Walking through a minibinder design against a Venturia cell wall protein

Target, a cell wall protein from Venturia (possibly one domain of it): MRFTSLLSLACLTAATLAAPVEQAPKGFEVFEKSFSKIQSSLKGLTVAIKDLDTNARRGQDTTKQEQDIERRTTEVTQSLRDGASNIRKAAVLTTIEATSTIVPIEEMGSLTQKTVDAWIQAKPSIVRAGGRQAILKLLAAQETATDEFVDAVQAKMPLVTMTAARIYGQKARNQVDQAIAAFNKQ
Starting binder, a 64-residue minibinder: NKTIKTLEEIKEELYKIHKYLVKQFYENLGDGELADILEALTVTVINKIVAVQVMIDEEKAKNQ

The binder met the target through two helices, called helix 1 and helix 2 below. The site on the target was mostly helical, with a short loop contribution from V160 and T161. Its character was mixed. I96, I102, V103, A164 and I167 offered apolar surface, T95, T99, S100 and S110 were small and polar, E106 and E107 were acidic, and K171 was basic, with the aromatic Y168 nearby.

In the starting model, the binder's helix 1 placed V22, F25 and Y26 against the target's I96, H18 on T99 and S100, and K11 and Y15 near E106. Helix 2 set V43 against V160, I46 against T99 and I102, V50 against A164, I167 and Y168, and D57 in a salt bridge with K171. All structures and binding effects described here were computed; they are plausible, but nothing was measured. Each variant below was compared with the parent, meaning the best design up to that point.

1. The first variant carried T to A at position 42 and Q to R at position 53, both on helix 2. When these changes were introduced into the parent, binding to the target was predicted to improve. A42 made only slight contact with the target's I96 and T99, where T42 had packed against both. Q53 had rested on E106; R53 formed a salt bridge with it and also packed on Y168, despite sitting close to the like-charged K171. The new charge pair probably helped, though the two changes were not separated. Both were carried forward.

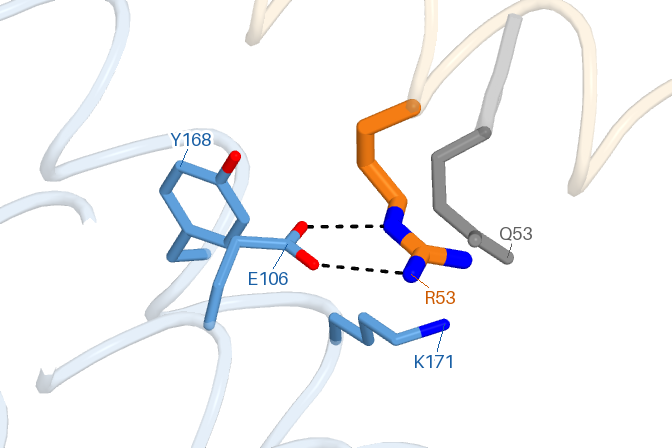
Q to R at position 53, with the old side chain in gray, the new one in orange and the target's E106, Y168 and K171 in blue. Here and below, any dashes link polar atoms that lie close in one sampled model; only those that persist from model to model count as bonds in the text.

2. The next variant combined Y to L at position 15, K to R at position 23, Y to E at position 26 and R to L at position 53. Here the four changes together lowered predicted binding by a large margin. The binder shifted on the target. L15 lost the hydrogen bond that Y15 had made to E106, E26 no longer reached I96, and L53 kept Y168 but gave up the salt bridge with E106. Position 23 had no steady contact before or after. Losing polar and charged partners for E106 may have contributed. The parent stayed as it was.

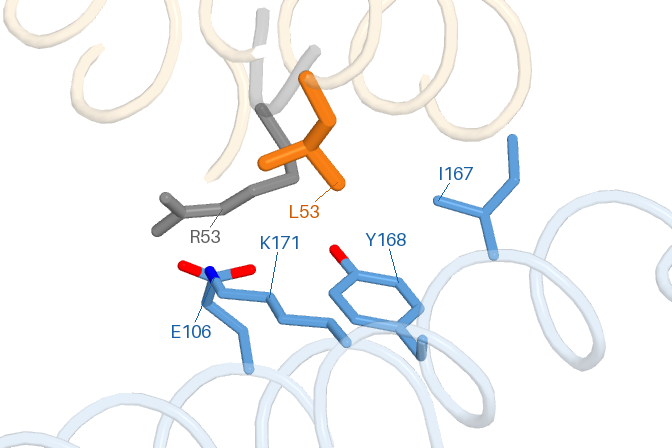
R to L at position 53, shown with the target's E106, I167, Y168 and K171.

3. This variant brought K to F at position 16 and K to M at position 19 on helix 1, with I to S at position 46 and V to L at position 50 on helix 2. The effect on the target was a probable impairment, and a large one by prediction. Positions 16 and 19 touched nothing steadily in either model. S46 kept T99 but lost I102, while L50 gained I167 and Y168 beside A164. R53 lost its packing on Y168. Polar serine was probably a poorer match for I102 than isoleucine, but the blame cannot be divided among four changes. None was kept.

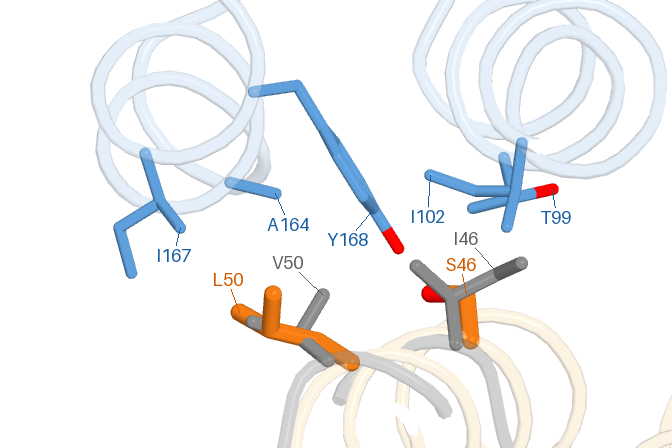
V to L at position 50 and I to S at position 46, shown with the target's T99, I102, A164, I167 and Y168.

4. Two helix 1 changes came next: F to L at position 25 and E to Q at position 27. With both in the parent, binding was predicted to be far weaker. L25 still packed on the target's I96, as F25 had, and position 27 had no steady contact in either model. The binder nevertheless shifted, and H18 lost its packing on S100. Leucine lacks the flat aromatic ring of phenylalanine, which may have mattered for how the helix settled on I96. The parent was again left unchanged.

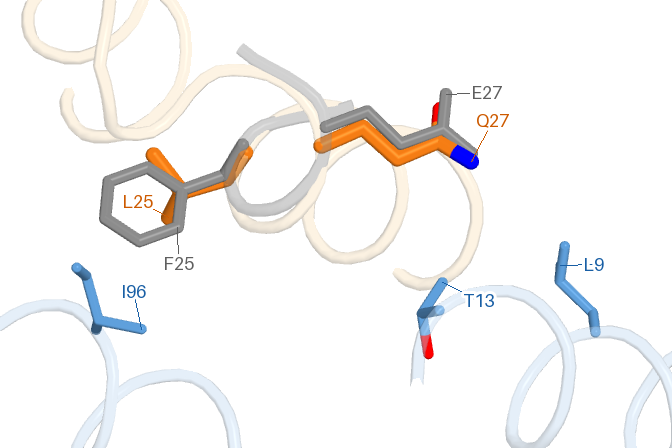
F to L at position 25 and E to Q at position 27, with the old binder laid onto the new pose and the target's L9, T13 and I96 drawn.

5. This variant held three helix 2 changes: E to T at position 39, I to V at position 46 and V to A at position 50. Together they raised predicted binding. T39 still packed on T95, V46 still covered T99 and I102, and A50 touched Y168 as well as A164. Neighbors gained too: A42 packed on T99, N47 formed a hydrogen bond to the backbone of V160, and V54 reached I167. Trimming the side chains at 46 and 50 may have let the helix fit more snugly, although no single change can be credited. All three entered the parent.

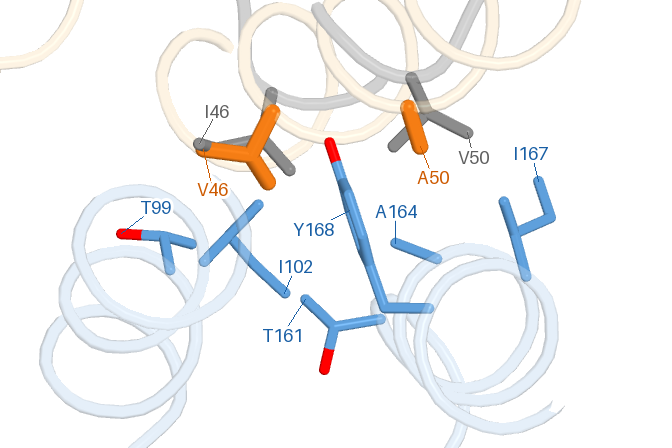
I to V at position 46 and V to A at position 50, shown with the target's T99, I102, T161, A164, I167 and Y168.

6. A single change followed, V to H at position 22 on helix 1. On the target it was a probable impairment, according to the prediction. V22 had packed on the apolar I96; H22 instead made a hydrogen bond to S100. Nearby, H18 lost its packing on T99 and S100 and its hydrogen bond to the T99 side chain, turning to I102, which Y15 also contacted. The likely reason is that a polar ring suited the surface at I96 less well than valine did. V22 was retained.

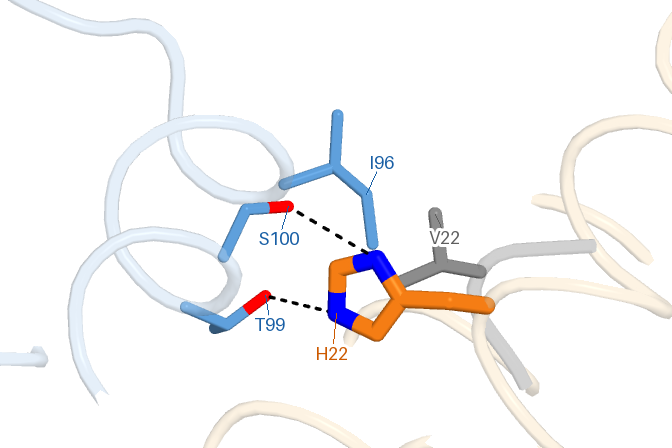
V to H at position 22, shown with the target's I96, T99 and S100.

7. Another single change was A to Q at position 42, on helix 2. When it was introduced into the parent, binding to the target was predicted to weaken greatly. Q42 did what one might ask of it locally, packing on T99 and adding a hydrogen bond to it. But H18, across on helix 1, lost its own side-chain hydrogen bond to T99 and its packing on T99 and S100. The longer glutamine probably crowded a place that H18 had been using. A42 stayed.

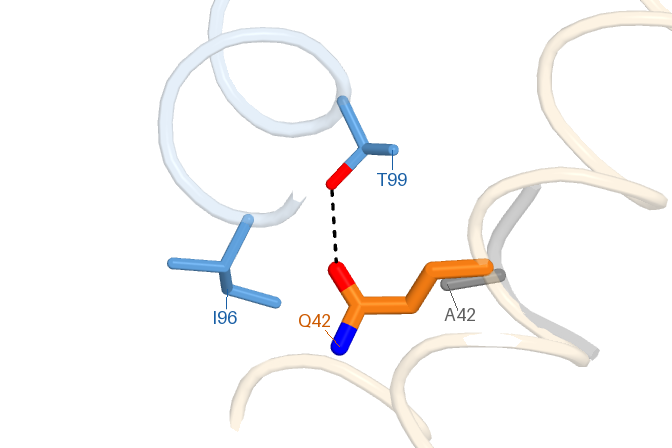
A to Q at position 42, shown with the target's I96 and T99.

8. This variant paired H to L at position 18 on helix 1 with R to P at position 53 on helix 2. The pair lowered predicted binding strongly. L18 packed on I102 but could not replace H18's hydrogen bonds to T99, and P53 had no steady contact where R53 had bridged to E106. Losses spread to V22, which left I96, and to D57, which lost its salt bridge with K171. Proline generally fits poorly within a helix, a likely source of some of the damage. Neither change was adopted.

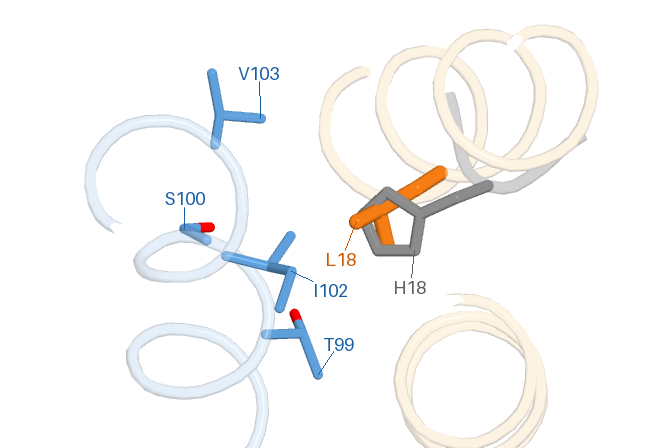
H to L at position 18, shown with the target's T99, S100, I102 and V103.

9. Next came D to E at position 57, alone, near the end of the helix 2 interface. Its effect on complex formation was a large predicted loss. D57 had formed a salt bridge with the target's K171; E57, with the same charge on a longer side chain, made no steady contact in this model. A50 also lost Y168, while Y15 and I49 picked up I102. Losing the charge pair with K171 probably outweighed those gains. D57 remained in the parent.

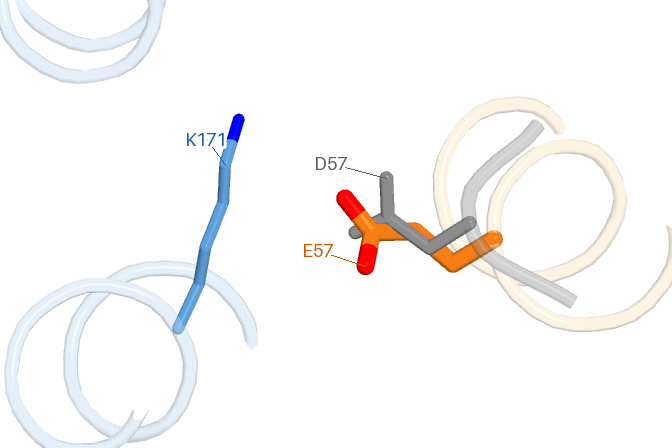
D to E at position 57, shown with the target's K171.

10. Here the only change was Y to K at position 15, on helix 1. When it was made in the parent, predicted binding improved. Y15 had packed on V103 and E106. K15 kept both contacts and added a salt bridge with E107. Because this change was tested by itself, the predicted gain belongs to it, and the likely reason is simple: a positive side chain suits a patch holding two glutamates. K15 was carried forward.

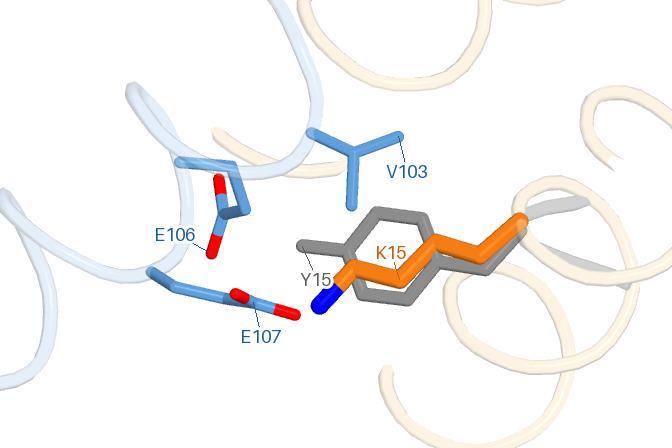
Y to K at position 15, shown with the target's V103, E106 and E107.

11. This variant joined K to R at position 15, F to L at position 25, I to V at position 49 and A to F at position 50. The combination lowered predicted binding by a wide margin. The model gave no trustworthy placement of the binder, so its new contacts cannot be read. In the parent, K15 had bridged to E107, F25 had packed on I96, I49 had made only slight contact with V103 and Y168, and A50 had sat against A164 and Y168. Phenylalanine is much larger than alanine and may simply not have fitted at 50. The parent was unchanged.

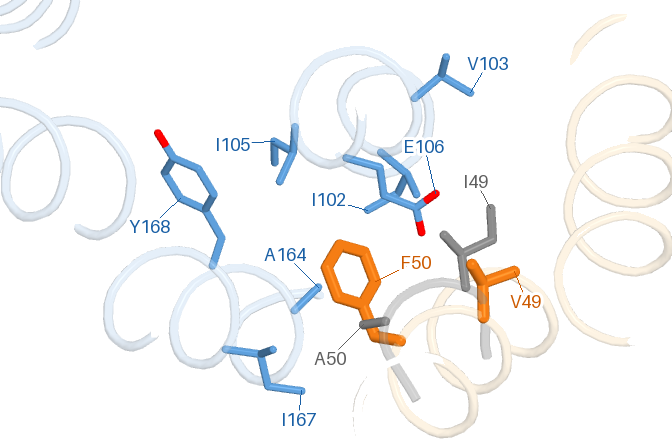
A to F at position 50 and I to V at position 49, shown with the target's I102, V103, I105, E106, A164, I167 and Y168.

12. Three changes were made together: F to Y at position 25, N to Y at position 47 and R to I at position 53. On the target this was a probable impairment, predicted to be large. Y25 still packed on I96, and Y47 kept the hydrogen bond to the backbone of V160 while spreading over T161, T163 and A164. I53, however, lost R53's salt bridge with E106 and hydrogen bond to S110. A50 lost A164 and V54 lost I167. An uncharged side chain at 53 was probably one part of the problem. None of the three was kept.

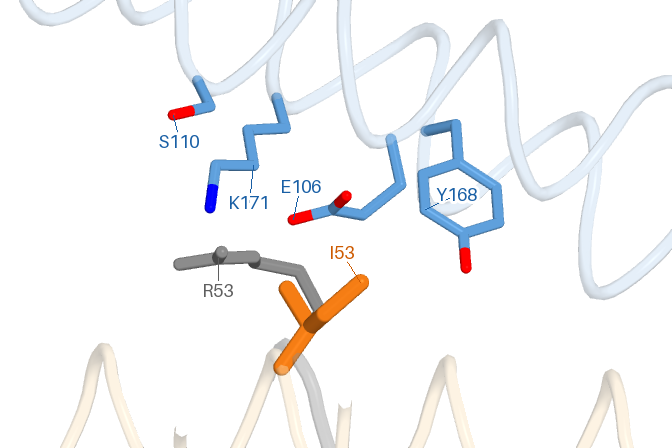
R to I at position 53, shown with the target's E106, S110, Y168 and K171.

13. The following variant had V to F at position 46 and R to Q at position 53, both on helix 2. Introduced together, they were predicted to weaken binding. F46 touched more of the target than V46 had, adding M157, T161 and A164 to T99 and I102. Q53 still packed on Y168 and K171 but lost the salt bridge with E106 and the hydrogen bond to S110. K15 then bridged to E106 but no longer packed on V103. Losing the charge at 53 may have cost more than the larger ring gained. Both changes were dropped.

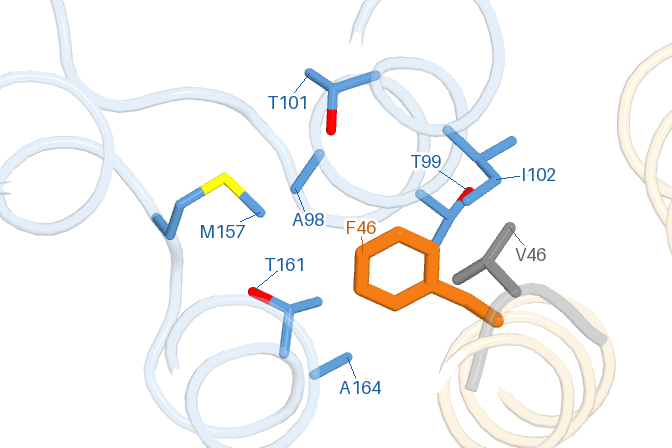
V to F at position 46, shown with the target's A98, T99, T101, I102, M157, T161 and A164.

14. This variant contained K to L at position 11, K to A at position 19 and F to Y at position 25 on helix 1, plus K to R at position 62 on helix 2. As a set, they raised predicted binding. K11 had packed on and bridged to E106, whereas L11 only grazed it. Y25 held the same place on I96 as F25, and positions 19 and 62 had no steady contact before or after. The listed contacts do not explain the gain, and no one change can claim it. All four passed into the parent.

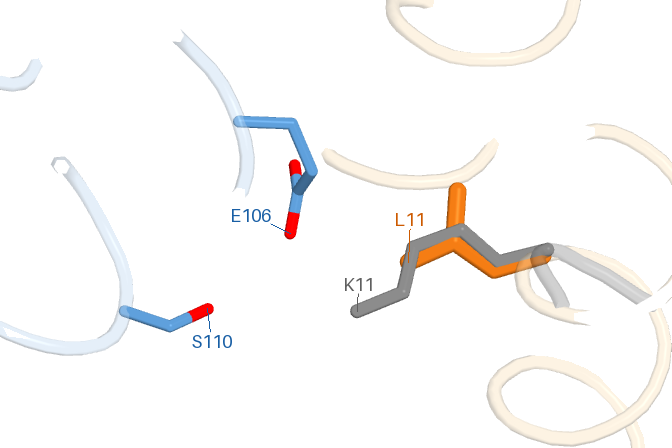
K to L at position 11, shown with the target's E106 and S110.

15. Four changes came together here: L to D at position 11, V to E at position 22, Y to I at position 25 and D to L at position 57. The consequence for complex formation was a large predicted loss. No reliable placement emerged, so only the parent's contacts can be described: L11 lightly touching E106, V22 and Y25 on I96, and D57 bridged to K171. Two new acidic side chains, one near E106 and the other near apolar I96, were probably unfavorable. The parent kept its earlier residues.

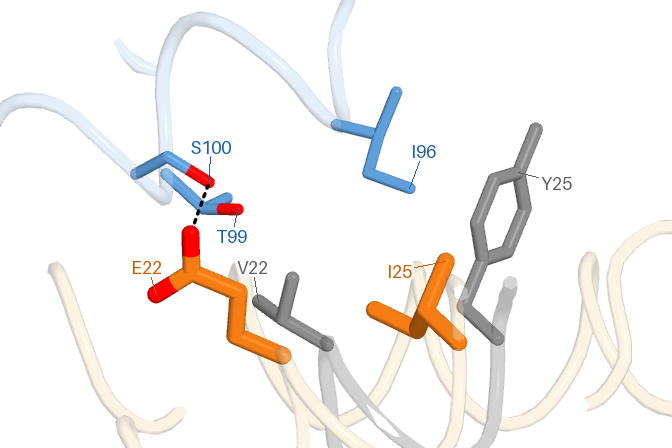
V to E at position 22 and Y to I at position 25, shown with the target's I96, T99 and S100.

16. This helix 2 variant took A to N at position 42, V to T at position 46, N to W at position 47 and D to W at position 57. When all four were introduced, binding was predicted to be much weaker. N42 packed on I96 and T99, T46 held T99 and I102, and W47 kept the hydrogen bond to the backbone of V160 while packing on T163. W57 packed on I167 and K171 but, being uncharged, could not keep D57's salt bridge, a likely cost. H18 also lost its side-chain hydrogen bond to T99. None of the changes was retained.

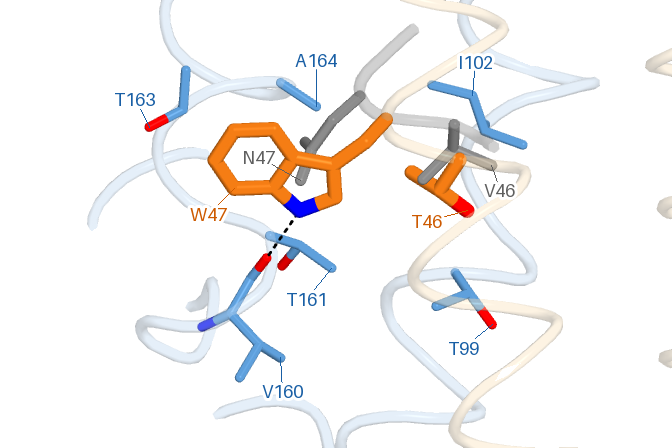
V to T at position 46 and N to W at position 47, shown with the target's T99, I102, V160, T161, T163 and A164.

17. Here one change fell on each helix: Y to N at position 25 and V to I at position 46. The pair lowered predicted binding. N25 still packed on I96, and I46 held T99 and I102 while adding T161. K15 gained packing on E106, and Y26 gained packing on I96. Contacts were thus kept or added, and they do not explain the loss. Asparagine's polarity may have suited I96 less well than tyrosine's ring. Neither change was carried forward.

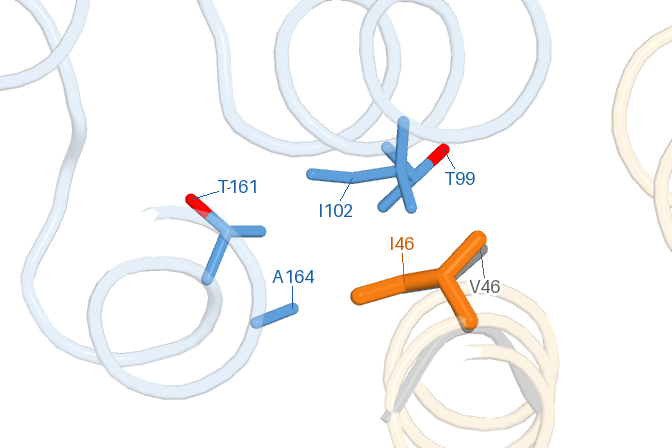
V to I at position 46, shown with the target's T99, I102, T161 and A164.

18. This variant joined V to P at position 54 and D to E at position 57, both on helix 2. On the target, the result was a probable impairment. P54 still packed on I167, and this time E57 both packed on K171 and kept the salt bridge; K15 also gained packing on E106. The contacts therefore do not show what went wrong, though proline's poor fit within a helix is a plausible cause. The parent stood.

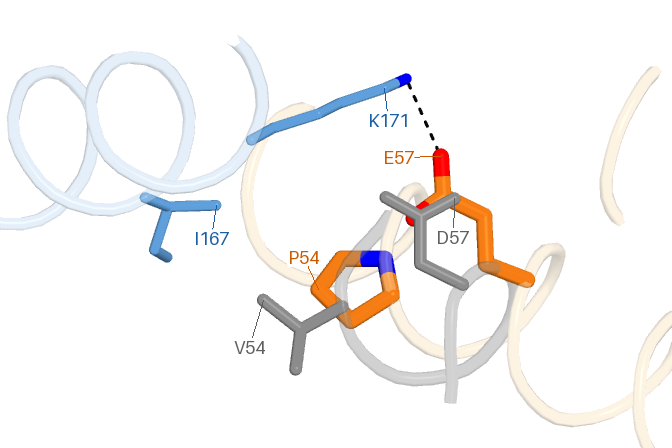
D to E at position 57 and V to P at position 54, shown with the target's I167 and K171.

The best design overall was therefore the variant from paragraph 14, predicted to bind far better than the starting binder: NKTIKTLEEILEELKKIHAYLVKQYYENLGDGELADILTALAVTVVNKIAAVRVMIDEEKARNQ

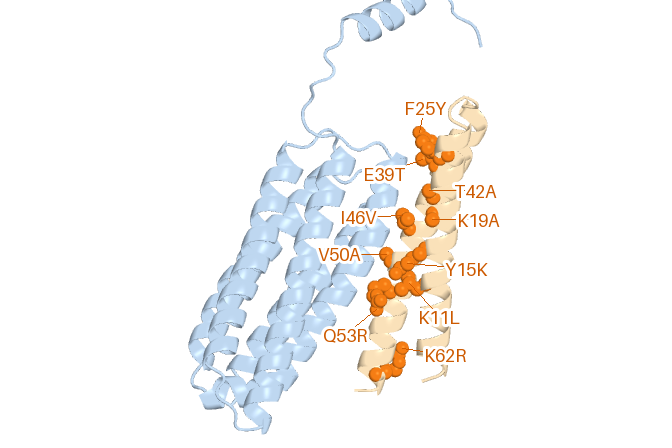
The whole final complex, with the target in pale blue, the binder in pale orange and the side chains that differ from the start as orange spheres.

What does this target want from a binder? On helix 1, the predictions favor a positive side chain at 15, facing the target's E106 and E107. Lysine there is the best-supported choice, since it was tested alone. Position 22 should stay small and apolar against I96: histidine alone was predicted to do worse, and glutamate failed in a group. Position 25 appears to want an aromatic ring on I96, because every variant with leucine, isoleucine or asparagine there fell behind, though always with other changes present. H18, with its hydrogen bonds to T99, looks worth protecting.

On helix 2, alanine suits position 42, where glutamine alone was predicted to be costly. Valine at 46 and alanine at 50 belong to the best design, and larger replacements at either place came only in variants that fared worse. N47 can hold the backbone of V160 without a bulky ring. At 53, arginine pairs with E106, and all four replacements tried there appeared in weaker variants. At 57, aspartate is the safest partner for K171; even glutamate, tested alone, was predicted to lose much.

The predictions advise against crowding T99 from position 42, placing polar or acidic groups on I96, removing the charges that answer E106, E107 and K171, and putting proline within helix 2. They also carry a caution: several weaker variants gained contacts, so a longer list of contacts does not by itself make a better design.